Side-chain replacements in a minibinder against a DUF6876 protein

The target was a bacterial DUF6876 domain-containing protein with the sequence: MTDKAYATALEIYNNNTGSEHLYKRDCCPSMIYTDGVMDFAEILNAHWLIDMVYSYMYKVVENYNQTKDYFYVVQIAVKQNNQGYFEIYHEGYVNGEYNEHISVVKQKIPFIDLPFNIEEKITKYKFFLELNSENPLSFVFMLPREH

The starting minibinder had the sequence: SLVEEALERFQRGEARNIAMALGMAVKEAFGKEPNFHVFYNSRSGVVVFVLKGGEPAEELKKLIVEALEELIEKVEDEEEREKLKLLKEVVEEL

A model of the two together, with the target as the first chain:
Amino acid sequence: MTDKAYATALEIYNNNTGSEHLYKRDCCPSMIYTDGVMDFAEILNAHWLIDMVYSYMYKVVENYNQTKDYFYVVQIAVKQNNQGYFEIYHEGYVNGEYNEHISVVKQKIPFIDLPFNIEEKITKYKFFLELNSENPLSFVFMLPREH
Amino acid sequence: SLVEEALERFQRGEARNIAMALGMAVKEAFGKEPNFHVFYNSRSGVVVFVLKGGEPAEELKKLIVEALEELIEKVEDEEEREKLKLLKEVVEEL
Repeated sequence: MTDKAYATALEIYNNNTGSEHLYKRDCCPSMIYTDGVMDFAEILNAHWLIDMVYSYMYKVVENYNQTKDYFYVVQIAVKQNNQGYFEIYHEGYVNGEYNEHISVVKQKIPFIDLPFNIEEKITKYKFFLELNSENPLSFVFMLPREH
Repeated sequence: SLVEEALERFQRGEARNIAMALGMAVKEAFGKEPNFHVFYNSRSGVVVFVLKGGEPAEELKKLIVEALEELIEKVEDEEEREKLKLLKEVVEEL
């Protein structure tokens, strides 16, 4: 069961290499999302993830205005006990030294019903969140192969 | 009370877990607060509390933490208790 569910998640990642449609919600013009993200949300019952990214876009915009770093990673980590965390991070320079992991948001989630790889202690699902336009300001939430 | 509402929703089968039932109760009572969002998904059982900007929700955080503390003491199922404990940690850090 878990192995088949995880295989389905991998297929979503592998099969979405470009997006034909972009989606948005009426309330939050600062983010649009791709066919791949929609597939992930529909197939894995993960629309809550889109909601969560939307809720934290104000922090992404604040960080962008301060740093001009335009490329972010959204990560969901899930353990085999269904506990995990949500994180938005980016790369950049801190005090002249390059940092590969500058966290904007990190929040524990007591229960995540996403598939996990039974051979690993933690299964990570990564997404990209990248500047789409400055006027109006918007970002694209996408799967890595849709970049 | 949030506790009574959460337990009633869970007993009626409206939520997959008690933490989600609490999220439903909180959203019903306080979902119009401009700086406070609650998300839940009935199929997955996921519940997320987000405090968006400002501190107008400090009183609300206290109410939610108090409800979680009461539920943690009342709940017999250890898996449910652990979810509630984690949610309490999250709310305290909002």

All structures and effects were computed rather than measured, with designs compared by their predicted interfaces.

The first variant carried N41E, in the binder's first strand, and computed binding went up. The starting design had no reliably predicted placement on the target, whereas E41 lay against target N45 and W48. The longer glutamate may have reached this surface more easily. This variant became the baseline, the design on which further replacements were made.

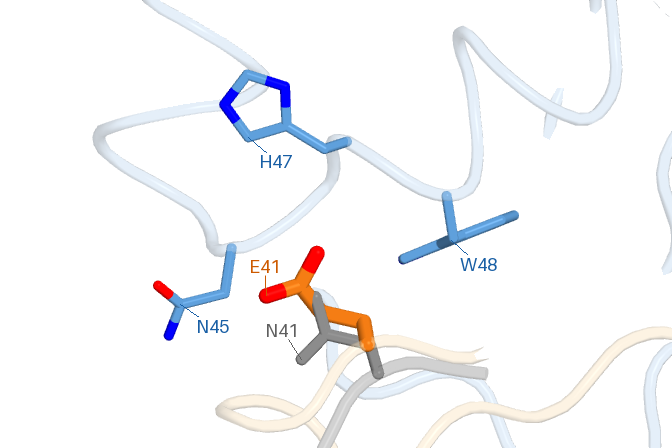
Binder N41E, with the old side chain in gray, the new one in orange, and target N45, H47 and W48 in blue. Throughout, dashed lines are the polar contacts of just the one model drawn; only those that persist from model to model count as bonds in the text.

Combining the reversion E41N with L86A, in the fourth helix, ranked worse. In the baseline, E41 had met target N45 and W48, and L86 had rested on target Q83 and P110. With both shortened, the binder's placement became uncertain, although the pair alone could not show which mattered. Neither replacement was kept.

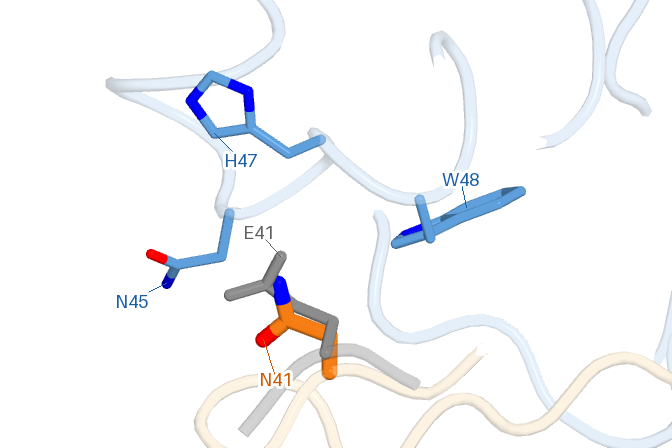
Binder E41N beside target N45, H47 and W48.

R16M, in a loop, together with V50A, in the second strand, was computed to be strongly unfavorable. R16 had only grazed target D113, while V50 had sat against target S55 and Y56. The variant gave no dependable complex and was discarded. Loss of the positive charge, of nonpolar bulk, or of both could have been responsible.

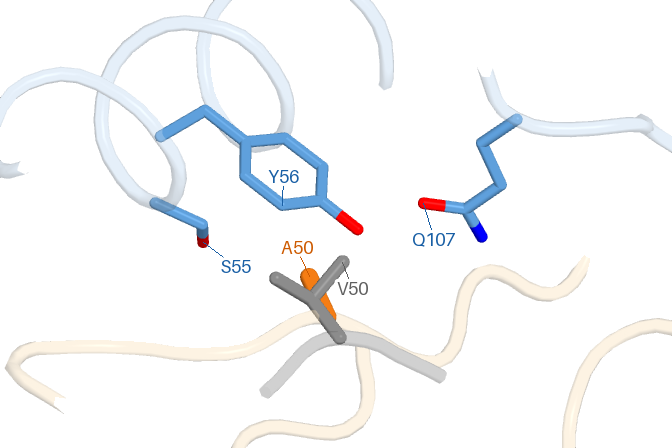
Binder V50A with target S55, Y56 and Q107.

With L51F, in the second strand, the design ranked better. Leucine and phenylalanine alike made only marginal contact with target Y58, so the contacts did not explain the gain. F51 joined E41 in the baseline.

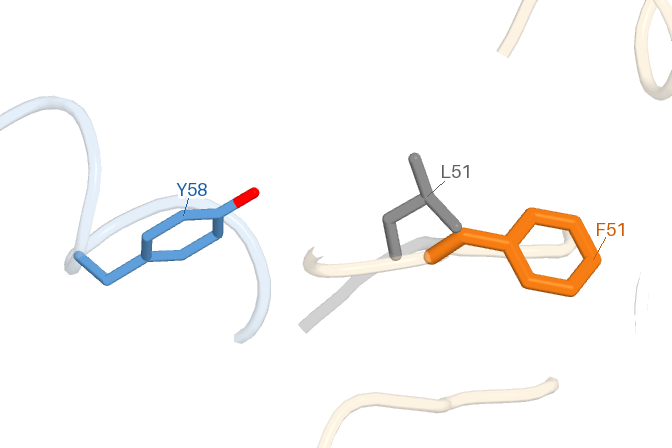
Binder L51F next to target Y58.

The loop replacement S44K sent computed binding sharply down. The serine had lightly brushed target N45, W48, F111 and D113, but with lysine no convincing arrangement emerged. A long side chain probably fitted poorly among these residues, despite the negative charge nearby. Serine stayed.

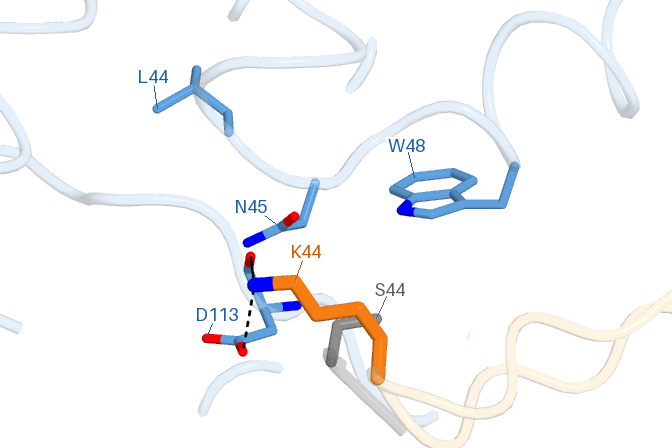
Binder S44K among target L44, N45, W48 and D113.

F39K, in the first strand, ranked far worse and was dropped. The phenylalanine had lain against D51 and S55 on a target helix, and its replacement left the docking unresolved. Although lysine could in principle pair with the aspartate, this position appeared to need nonpolar bulk, perhaps because a partly buried charge is costly to strip of water.

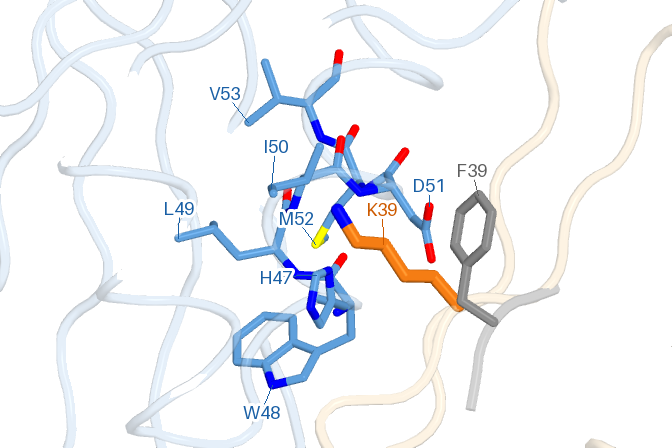
Binder F39K laid onto the earlier design's pose, with target H47, W48, L49, I50, D51, M52 and V53.

The next variant joined K52F, in the loop after the second strand, to L87I, in the fourth helix, and computed binding went far down. K52 had leaned on target Y58 and L87 on target P110; afterwards the binder could not be placed with confidence. The effects of removing a charge and of moving a side-chain branch closer to the helix backbone could not be separated. The baseline was unchanged.

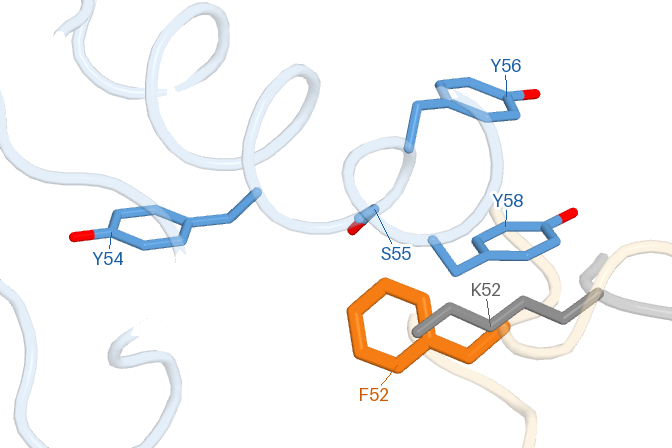
Binder K52F superimposed on the earlier design's pose, with target Y54, S55, Y56 and Y58.

On its own, K52D was computed to be unfavorable. Aspartate still contacted target Y58, as lysine had, but the hydrogen bond from binder H37 to target S55 disappeared. Shortening the side chain and reversing its charge thus seemed to disturb the neighboring interface, and lysine was retained.

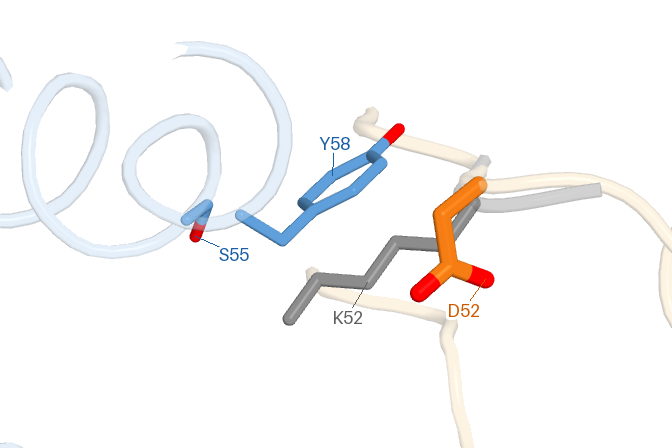
Binder K52D near target S55 and Y58.

H37D, in the first strand, ranked far better. Like histidine, aspartate lay against target S55 and hydrogen-bonded to it. The difference appeared at binder K52, which gained a hydrogen bond to the backbone of the same serine. The smaller, negatively charged residue may have made room for the lysine or helped orient it. D37 was carried forward.

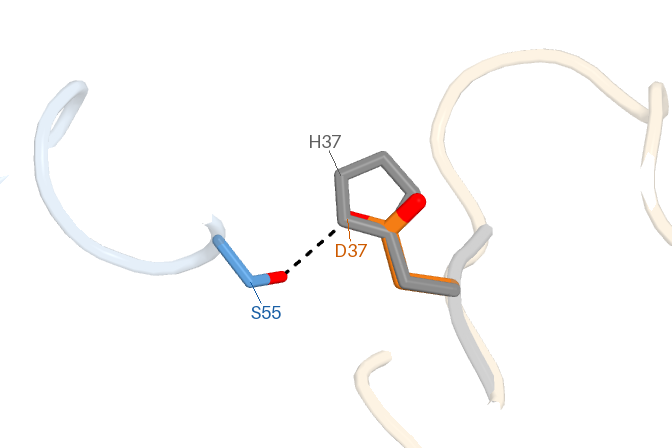
Binder H37D with target S55.

When V46G, in the second strand, was paired with K52H, computed binding went down steeply. H52 preserved the lysine's contacts, added hydrogen bonds to target S55 and Y58, and reached target Y56. Glycine, however, gave up the valine's packing against target W48 and F111, and binder V50 lost touch with target S55. The new polar contacts plausibly failed to offset an uncovered aromatic patch and a more flexible strand, though neither replacement was tested alone. Both were set aside.

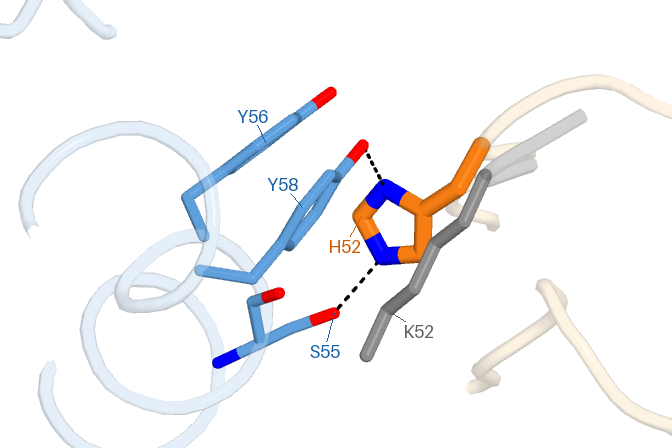
Binder K52H alongside target S55, Y56 and Y58.

M20A, in the second helix, combined with F39M, in the first strand, was computed to be favorable. Position 20 had no persistent target contact before or after, and M39 covered target D51, M52 and S55 just as phenylalanine had. Elsewhere, binder R16 gained a salt bridge to target D113 and binder V48 reached target I109, while binder E41 and R43 lost contact with target W48 and N45, respectively. This suggested a resettling of the interface, attributable to either replacement or both. The pair entered the baseline.

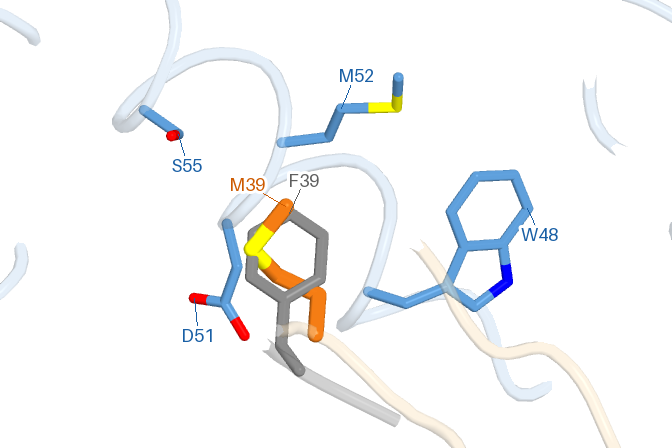
Binder F39M with target W48, D51, M52 and S55.

A variant bearing E41Y and G45N, in the first and second strands, ranked far worse and was not adopted. Y41 exchanged the glutamate's contact with target N45 for packing against target H47 and W48 and a hydrogen bond to target D51. Binder position 45, which as glycine had skimmed target F111, now met target D113 and formed a backbone hydrogen bond with it. Binder S44 switched from packing against that aspartate to hydrogen bonding, and binder R16 lost its salt bridge. That loss, or backbone strain from replacing glycine, may have outweighed the additions.

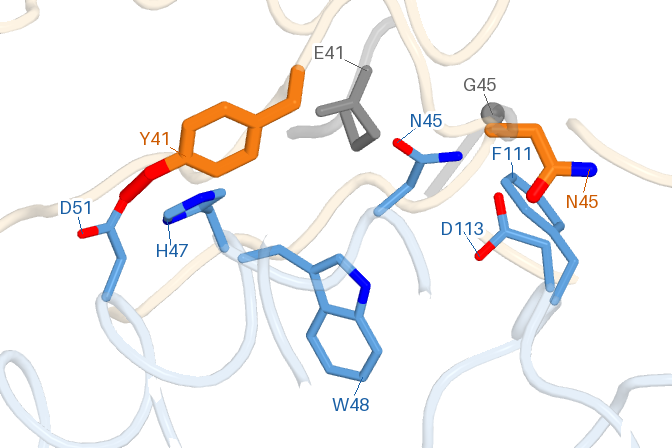
Binder E41Y and G45N with target N45, H47, W48, D51, F111 and D113.

L86A alone left computed binding essentially unchanged. The leucine's contact with target Q83 gave way to a glancing approach to target P110, so a large side chain seemed dispensable here. Although the baseline had since changed, this pointed to E41N as the likelier cause of the earlier decline involving L86A. Leucine remained in the baseline.

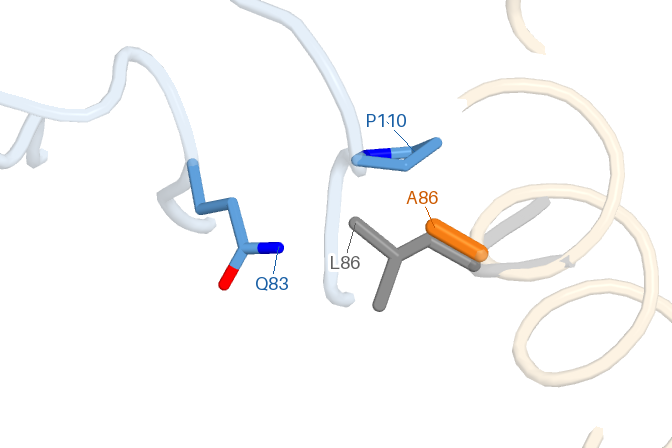
Binder L86A near target Q83 and P110.

The charge reversals K83E and E93R, both in the fourth helix, were computed to be highly unfavorable. K83 had lain against target F111, and E93 had formed a salt bridge with target K108. The variant had no well-defined binding mode and was rejected. Repulsion between binder R93 and target K108 was a reasonable explanation, but K83E could also have contributed.

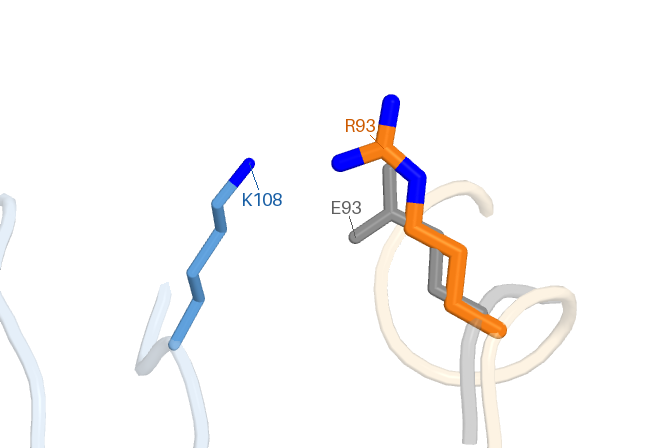
Binder E93R overlaid on the earlier design's pose, with target K108.

With V50I and K52I, in the second strand and the following loop, computed binding went down markedly. The isoleucines maintained contact with target Y56 and Y58, respectively. However, position 52 lost both its packing against target S55 and its hydrogen bond to that residue's backbone, and binder D37 no longer packed there either. Isoleucine's side chain cannot donate a hydrogen bond, which probably mattered, although the added bulk at position 50 could not be excluded. Neither replacement was retained.

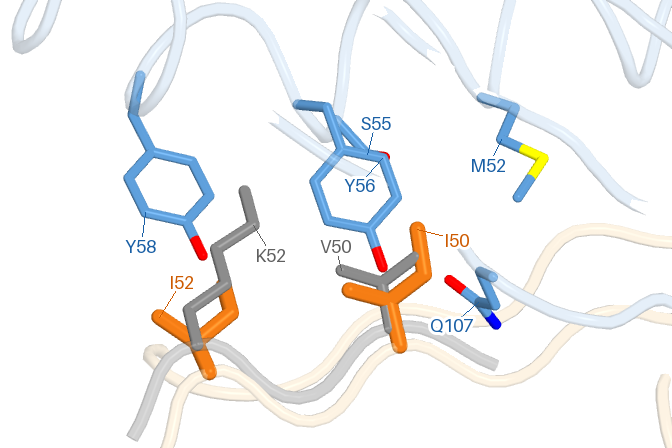
Binder V50I and K52I with target M52, S55, Y56, Y58 and Q107.

The best design overall carried M20A, H37D, F39M, N41E and L51F. It ranked far better than the start and had a confidently predicted interface.

Its sequence was: SLVEEALERFQRGEARNIAAALGMAVKEAFGKEPNFDVMYESRSGVVVFVFKGGEPAEELKKLIVEALEELIEKVEDEEEREKLKLLKEVVEEL

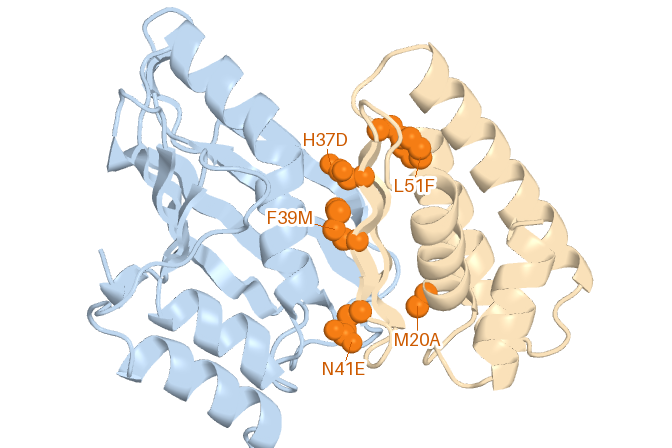
The whole final complex, with the target in pale blue, the binder in pale orange, and side chains differing from the start as orange spheres.

Taken together, the predictions favored a binder that surrounded target S55 with complementary polar groups: aspartate at binder position 37 and lysine at 52, the latter also resting on target Y58. Beside these they favored nonpolar strand residues, with methionine or phenylalanine at 39 over target D51, M52 and S55, and valines at 46, 48 and 50 against target W48, M52 and I109, and Y56, respectively. Binder F49 added a backbone hydrogen bond to target Q107. Glutamate was preferred at 41, next to target N45, and phenylalanine at 51, for no evident contact reason.

Target residues 107 to 113 supported much of the remaining modelled interface. Binder L87 and V90 covered target P110, binder K83 and L94 met target F111 and Q107, and binder E93 and R16 supplied opposite charges to target K108 and D113. The predictions disfavored lysine at binder position 39 or 44 and aspartate at 52. On the less certain evidence of paired replacements, they also argued against other substitutes for K52, trimming the strand valines, reversing the fourth helix's charges, and gaining hydrogen bonds at the expense of existing nonpolar packing or salt bridges.